A nanobody at the end of a glycosyltransferase helix

A glycine, flanked by arginines near the end of a helix, marks this site on a glycosyltransferase from Hyphomicrobiales. With no side chain in the way, its backbone lies open to an approaching nanobody. All structures and outcomes here are model predictions, untested by experiment.

The target sequence is: MPAGKDLKIAMVSRMVWSKGADIAVEAVSIARGRGYDVSLSLYGTPDPSNPRSLSEDTLKNWSKLPGIEWHGSTRDVRQIWAAHDLACLPTRGGEGLPRSILEAGACGRAILTTDVPGCRDLVRDGQEGWLVPPDDAAALADRICALALDRQLVAQAGINARQRITSGFTEAHVMAQMSGIYRSFAMKPA

The starting nanobody is: QVQLVESGGGLVQPGGSLRLSCVASGFTFSDYSDNWFRQAPGKEREFVAGVSGFFNRAYYADSVKGRFTVSRDDAKNTVYLQMNSLKPEDTGVYYCKRYIYSRNLSLWGQGTQVTVSS

The predicted pose of the binder on its target:
């Protein structure tokens, strides 16, 4: 039987299908059903302009499950990461450099995400966090269960994530994402 | 009183099949998940297969995928584990566990022995 302190997981994203909140909710519910002491906090809101946005009713219904809570939006992600052990973004892709996991790693939190472009560029499996297949709540749950049993591993991955993001990786990946912004600037007279 | 009772274990040769049953009594079942675990002597209890009531989906450990099938009969308050192509590594005591979402409560059966031996 698993024994240990509550592993507190947060997901910060727009609440649209491509970000995988449904996968995170299912995985945490599986892990809790197996007897692991884990919880999930969802931060973010539906995007009405996205045809695959999740509804508020869906998010509220998920919050009826034990250990699942939807918080809506927040202005201070540092408070989120201070209160949680692990960042989860089980995205289906289309991310580029996912801002939320960059922010979580910069705050010293381990990153549990999917093996898709962007995410795999940031996270090396077993180092800054872990990569699971997209659309696979069972694989995500298996990883969550394992992490619930080894909190020192989670903490070490968080240290590794901060080092990678703040020292070298952030510059290269931020510049790649920001290149569109730089190209849009014209040379301006002073 | 709420009880889970496993049955269907036994001795079987490698390559054989068994069907385990877990009967729940005293339940109204809309918000729960059922999981099968097994424990070999001297080893930790491990997840085998499960079915989520909320998501209505079955899940399997890698070691049993393609060989085991979990299913439910809600009218009989019973969850089944069909075990095919059994291997000596499948030997152990198999436990049914039900997680009741509304109470954040796990219930365990007493277990049924499965022995795969030539």
């Amino acid at each position: 039987m698993p024994a240990g302190k509550d592993l507190k997981i947060a997901m910060v994203s727009r609440m649209v299908w491509s970000k995988g909140a449904d996968i995170a909710v299912e995985a945490v519910s599986i892990a809790r059903g197996r007897g692991y002491d884990v919880s999930l906090s969802l931060y973010g809101t539906p995007d009405p302009s996205n045809p695959r946005s999740l509804s508020e009713d869906t998010l509220k219904n998920w919050s009826k499950l034990p250990g699942i809570e939807w918080h809506g939006s927040t202005r201070d992600v540092r408070q989120i990461w201070a209160a949680h052990d692990l960042a989860c973004l089980p995205t289906r892709g289309g991310e580029g450099l996912p801002r939320s996991i960059l922010e979580a790693g910069a705050c010293g939190r381990a990153i549990l995400t999917t093996d898709v472009p962007g995410c795999r560029d940031l996270v090396r499996d077993g180092q800054e966090g872990w990569l699971v297949p997209p659309d696979d709540a069972a694989a995500l749950a298996d990883r969550i269960c394992a992490l619930a049993l080894d909190r020192q591993l989670v903490a070490q991955a968080g240290i590794n994530a901060r080092q990678r993001i703040t020292s070298g990786f952030t510059e290269a990946h931020v510049m790649a994402q920001m290149s569109g912004i730089y190209r849009s600037f014209a040379m301006k007279p002073a | 009183q709420v009880q889970l009772v496993e049955s269907g274990g036994g001795l079987v040769q490698p390559g054989g099949s068994l069907r385990l049953s877990c009967v729940a009594s005293g339940f109204t079942f809309s918000d729960y998940s059922d999981n099968w675990f097994r424990q070999a002597p001297g080893k930790e209890r491990e997840f085998v297969a499960g079915v989520s009531g909320f998501f209505n989906r079955a899940y399997y450990a890698d070691s049993v995928k393609g060989r085991f099938t979990v299913s439910r009969d809600d009218a009989k308050n019973t969850v089944y584990l069909q075990m095919n192509s059994l291997k000596p590594e499948d030997t152990g005591v198999y436990y049914c566990k039900r997680y009741i979402y509304s109470r954040n409560l796990s219930l365990w059966g007493q277990g049924t022995q499965v022995t795969v031996s030539s």

Numbering runs sequentially along each chain, not by an antibody scheme. The glycine is the target's Gly33, and its helix also presents Val25, Glu26, Ser29, Ile30, Arg32 and Arg34, with Leu65 and Pro66 on a nearby loop. Every swap is in the binder, and each design is built on and compared with the best so far, which I call the reference.

We begin with Arg57Pro in CDR2, where the arginine forms a salt bridge with the target's Glu26. The complex is predicted to be far weaker than the reference. The model finds no convincing placement for this binder. Proline cannot donate a hydrogen bond to the glutamate and also restricts the backbone, and either could be responsible.

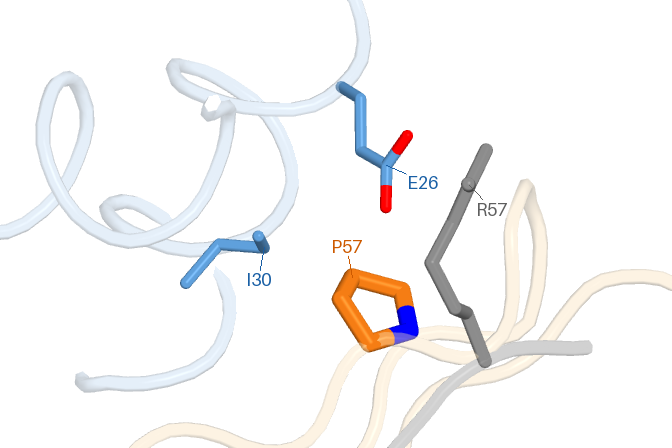
Arg57Pro beside the target's Glu26 and Ile30, with the old side chain gray, the new one orange and target residues blue. These views use one predicted model apiece and draw its polar contacts as dashes; the discussion ignores those that don't recur across predictions.

The next design combines Tyr59Asp, Tyr99Phe, Tyr101Trp and Asn104Asp. In the reference, Tyr59 hydrogen-bonds to the target's Glu26 and rests on Ile30 and Ala138, Tyr99 covers Gly33, Tyr101 lies against Leu65 and Pro66, and Asn104 hydrogen-bonds to Arg32 while touching Pro66. Together the swaps yield a binder expected to grip much less firmly. Its position is uncertain, and no single swap can be blamed, although an aspartate facing Glu26 could well be repelled.

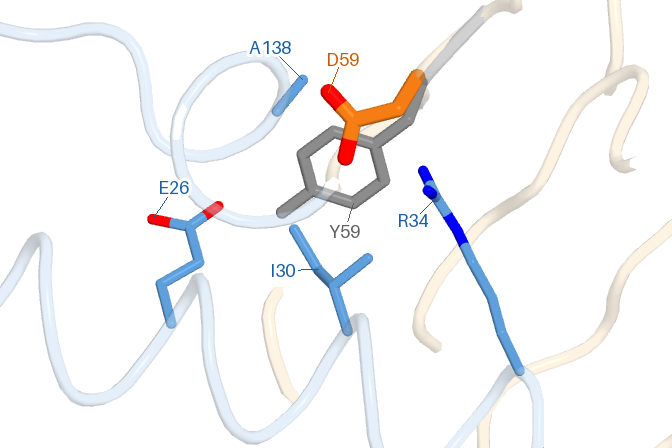
Tyr59Asp, with the variant laid onto the earlier pose, near the target's Glu26, Ile30, Arg34 and Ala138.

Another set brings Asn35Gln, Phe55His, Lys97Asp and Tyr101Phe. The binder's Asn35 and Lys97 both hydrogen-bond to the backbone of the target's Gly33, Phe55 lies across Val25, Glu26 and Ser29, and Tyr101 meets the Leu65 loop. This variant is predicted to bind far more weakly than the reference. No reliable complex emerges. Aspartate cannot stand in for lysine as a donor to a backbone carbonyl, but that is only one suspect.

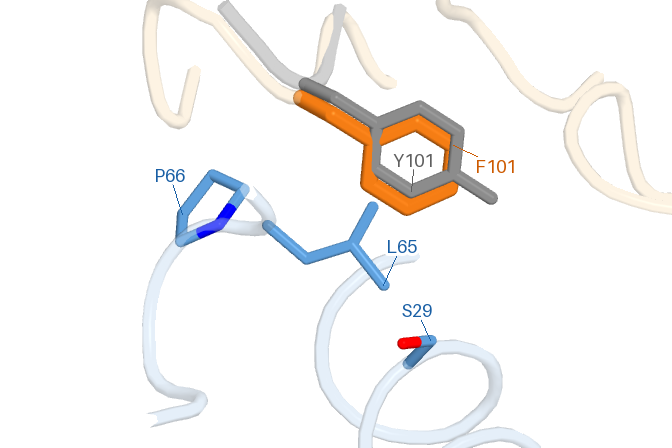
Tyr101Phe, with the variant laid onto the earlier pose, near the target's Ser29, Leu65 and Pro66.

Asn35Gln is then tried alone, lengthening the CDR1 amide that reaches the target's Gly33 backbone. Set against the reference, its computed binding is inferior. The docking is again unresolved. The chemistry is the same, so I suspect reach: a backbone partner has little freedom to move and accommodate a longer side chain.

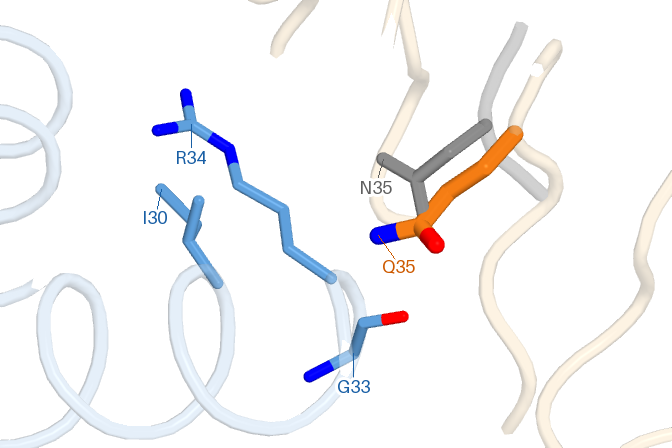
Asn35Gln beside the target's Ile30, Gly33 and Arg34.

Phe54Leu replaces a CDR2 ring that sits against the target's Trp62 and Leu65. The modelled complex is less tight than the reference, and no new contacts can be assigned with confidence. Leucine is still hydrophobic, so this patch may need the breadth of a flat ring.

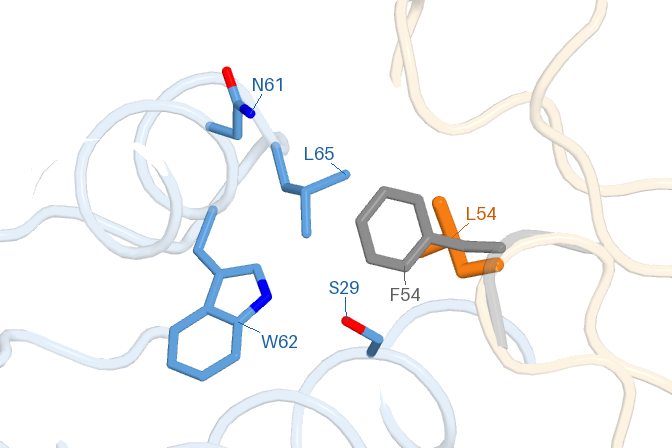
Phe54Leu among the target's Ser29, Asn61, Trp62 and Leu65.

Ser33Asn alters a CDR1 serine that only grazes the target's Gly33. It yields a binder predicted to hold less firmly than the reference. The model cannot settle on an orientation. So faint a contact hardly explains that, though there may be little room for a larger residue.

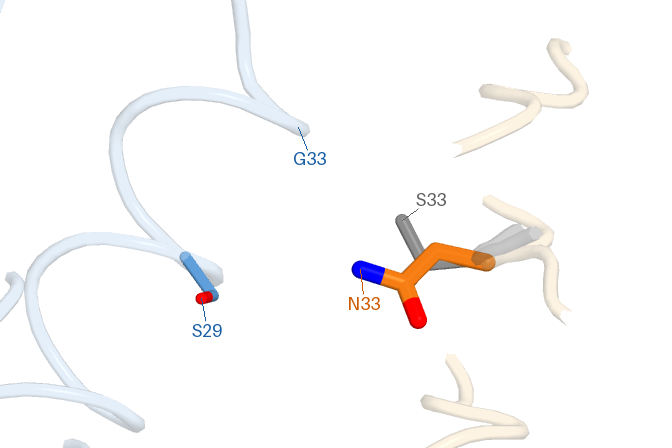
Ser33Asn near the target's Ser29 and Gly33.

Asn35Ala removes the amide that bonds to the target's Gly33 backbone. The variant is expected to show much weaker binding than the reference. There is no trustworthy pose to inspect, but alanine cannot make that bond. Taken with the glutamine result, this suggests the position needs a donor of asparagine's length.

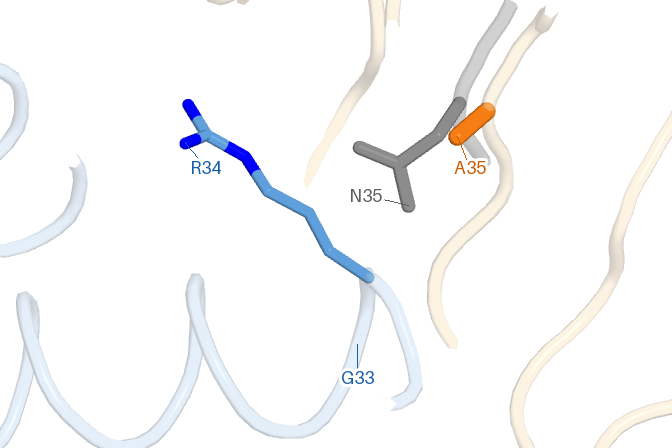
Asn35Ala beside the target's Gly33 and Arg34.

Asn104Asp now appears by itself, at the CDR3 residue that hydrogen-bonds to the target's Arg32 and touches Pro66. Its predicted binding is superior, and it becomes the reference. The aspartate forms a salt bridge with Arg32 and keeps the Pro66 contact, while the binder's Phe55 gains a contact with Leu65. The likely benefit is a complementary charge in nearly the same shape. The earlier combination containing this swap therefore probably suffered from its other members.

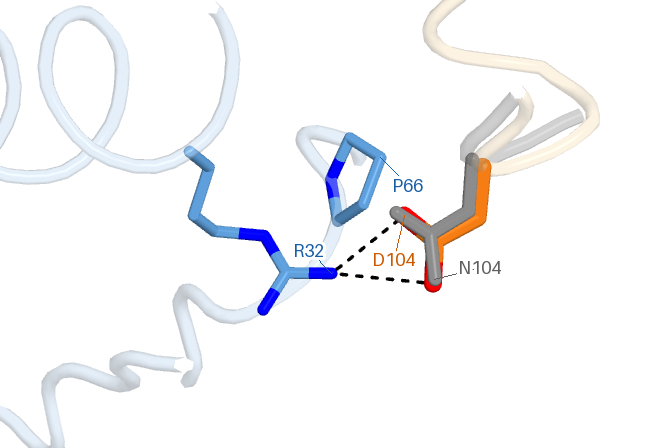
Asn104Asp with the target's Arg32 and Pro66.

On this background, Ser52Ile changes a CDR2 serine with no consistent target contact. The complex is modelled as less tight than the reference. The isoleucine does reach the target's Ser29 and Ile30, and the binder's Tyr101 gains a hydrogen bond to the Ser29 backbone. However, Phe55 loses Ser29 and Leu65, and Asp104 loses Pro66. In this setting the added bulk seems to shift its neighbours without a net gain.

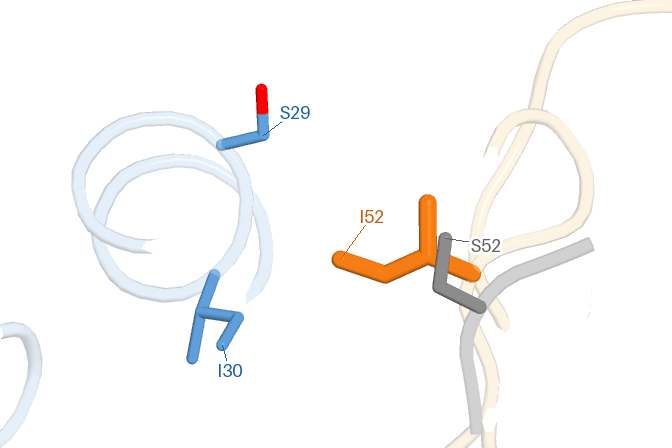
Ser52Ile against the target's Ser29 and Ile30.

Ala58Thr changes another CDR2 residue that has no steady partner on the target. It gives a binder whose computed grip is weaker than the reference's. Threonine makes no lasting contact either, so the interface offers no explanation.

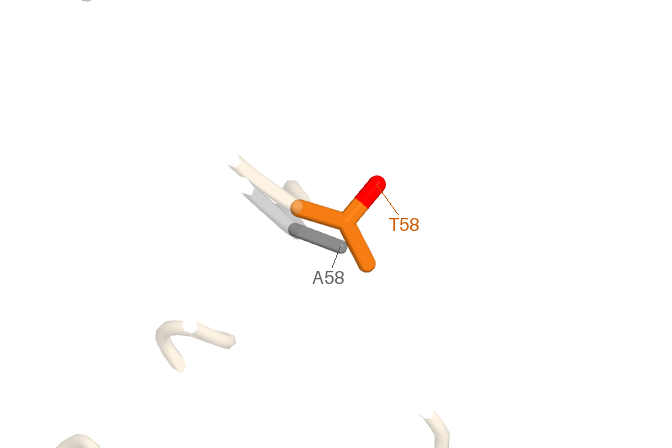
Ala58Thr, with no target residue close enough to be drawn.

Tyr99Asp replaces a CDR3 ring that, in the current reference, spreads over the target's Arg32, Gly33 and Pro66. The variant is expected to bind much more weakly. Its placement is left in doubt. An acid near Arg32 might look attractive, but the ring probably supplies a packing surface over the glycine that a short carboxylate cannot.

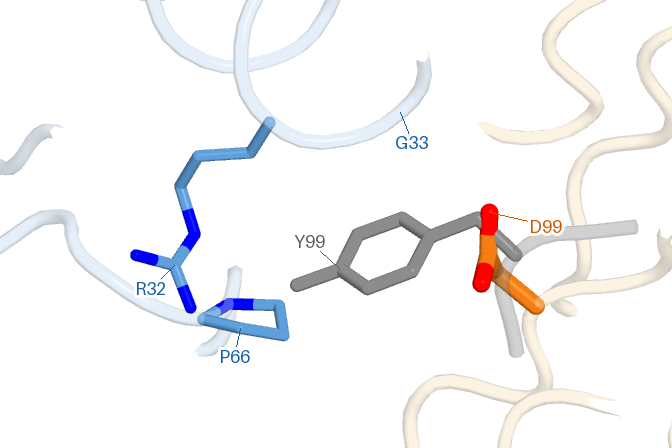
Tyr99Asp near the target's Arg32, Gly33 and Pro66.

Tyr59Ala trims a side chain that now hydrogen-bonds to the target's Glu26 and leans on both Glu26 and Ile30. Against the reference, predicted binding is far inferior. The model offers no dependable arrangement. Hydroxyl and ring disappear together, so I infer that the tyrosine matters without knowing which part matters more.

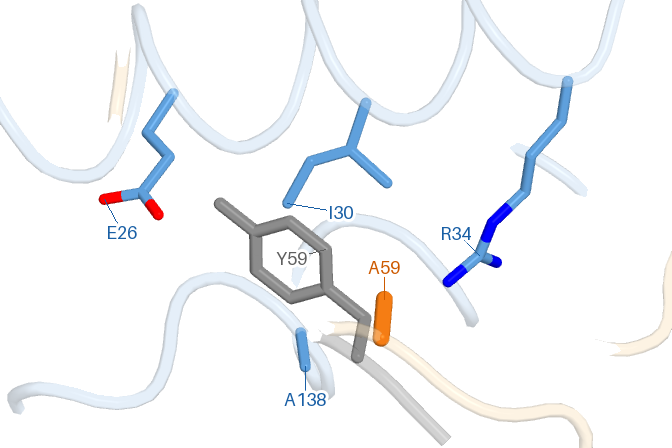
Tyr59Ala near the target's Glu26, Ile30, Arg34 and Ala138.

The following design joins Ser33Glu, Asn35Pro, Tyr59His and Lys97Arg. The old Ser33 brushes the target's Gly33, Asn35 and Lys97 bond to its backbone, and Tyr59 engages Glu26 and Ile30. The complex is predicted to be much looser than the reference, with no well-defined geometry. Losing the donor at binder position 35 fits the earlier results, but the individual effects cannot be separated.

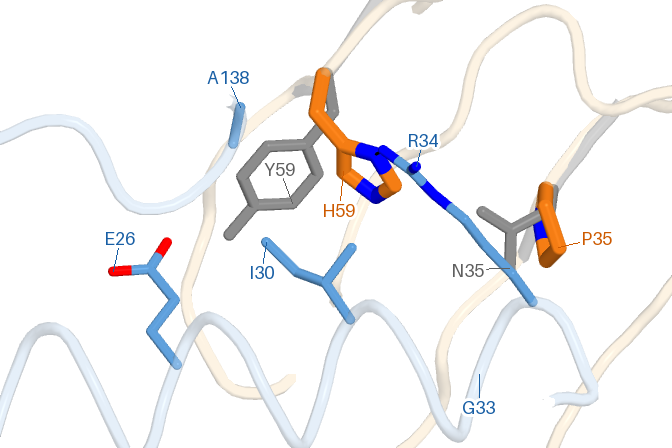
Tyr59His and Asn35Pro with the target's Glu26, Ile30, Gly33, Arg34 and Ala138.

Next, Ser52Ile, Gly53Asn, Asn56Asp and Ala58Thr are made together in CDR2, where none of the old residues holds a steady target contact. They yield a binder expected to grip more firmly, and the whole set passes into the reference. Of the new residues only Ile52 consistently reaches the target, at Ser29 and Ile30. The binder's Tyr101 now rests on Ser29 and bonds to its backbone, while Phe55 gives up Ser29 and Leu65, and Asp104 gives up Pro66.

That is nearly the rearrangement seen with Ser52Ile alone, so the contacts do not account for the gain. Since Ser52Ile and Ala58Thr each fared worse singly, Asn53, Asp56 or the combination may help the loop adopt a suitable shape.

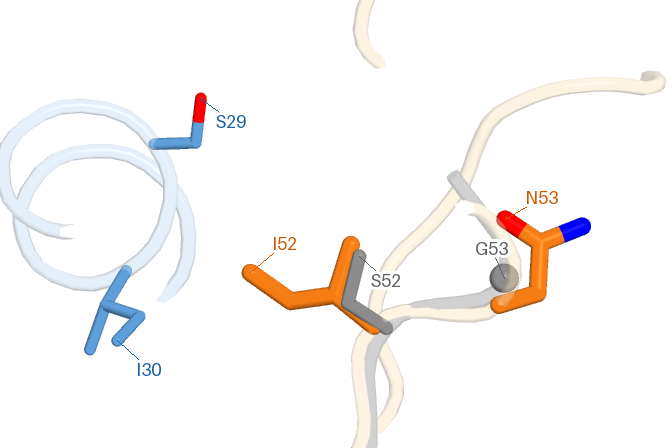
Ser52Ile and Gly53Asn with the target's Ser29 and Ile30.

Arg57Asn replaces the arginine that is salt-bridged to the target's Glu26. This variant is predicted to bind more strongly than the reference, and it is kept. Asparagine hydrogen-bonds to Glu26, and the binder's Tyr59 regains packing against that glutamate. A positive charge is apparently dispensable in this remodelled loop, where a compact donor may fit more comfortably. Proline, tried earlier, offered no donor at all.

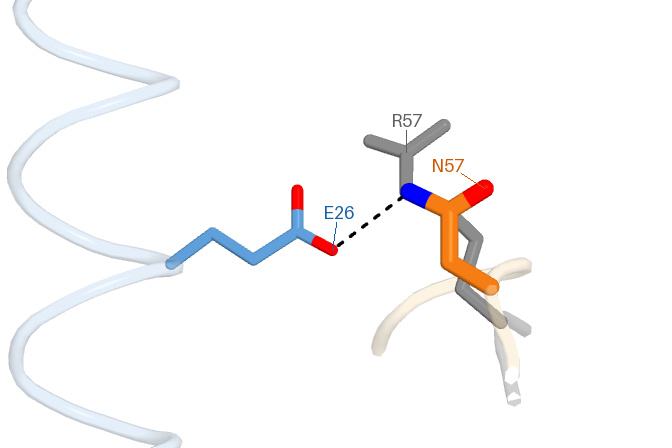
Arg57Asn with the target's Glu26.

This is the best design overall, carrying Ser52Ile, Gly53Asn, Asn56Asp, Arg57Asn, Ala58Thr and Asn104Asp. It is predicted to bind far better than the starting nanobody, and its interface is modelled with confidence.

Its sequence is: QVQLVESGGGLVQPGGSLRLSCVASGFTFSDYSDNWFRQAPGKEREFVAGVINFFDNTYYADSVKGRFTVSRDDAKNTVYLQMNSLKPEDTGVYYCKRYIYSRDLSLWGQGTQVTVSS

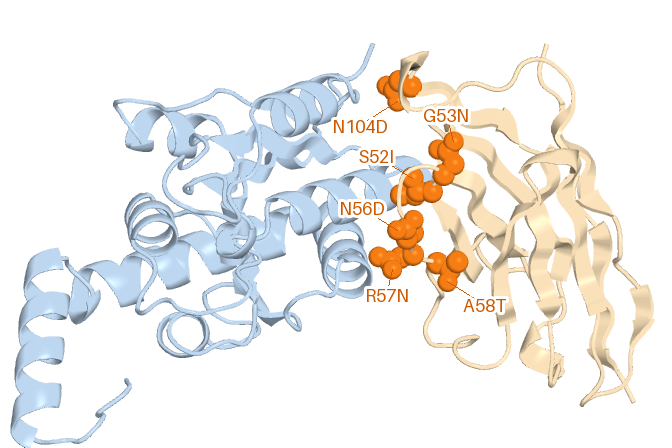
The whole final complex, with the target pale blue, the binder pale orange and side chains that differ from the start as orange spheres.

For this target, the predictions favor a binder that meets the exposed Gly33 backbone with donors, Asn35 and Lys97, and covers it with the ring of Tyr99, which also ends up hydrogen-bonded to the target's Arg32. That arginine is best paired with an acid at binder position 104. The target's Glu26 suits neutral donors, Asn57 and Tyr59, with the tyrosine also lying on Ile30.

Aromatic side chains supply most of the remaining packing: the binder's Phe54 on Leu65, Phe55 on Val25 and Glu26, Tyr101 on Ser29 and Leu65, and the framework's untested Phe37 and Phe47 on Arg34. Ile52 fits against Ser29 and Ile30, but is favored only alongside the other CDR2 swaps.

The predictions argue against lengthening or removing the binder's Asn35 amide, enlarging Ser33, putting proline at 57, or trading the rings at 54, 59 and 99 for smaller side chains. They also favor judging CDR2 as a whole loop, since swaps that lose ground singly can belong to a better combination.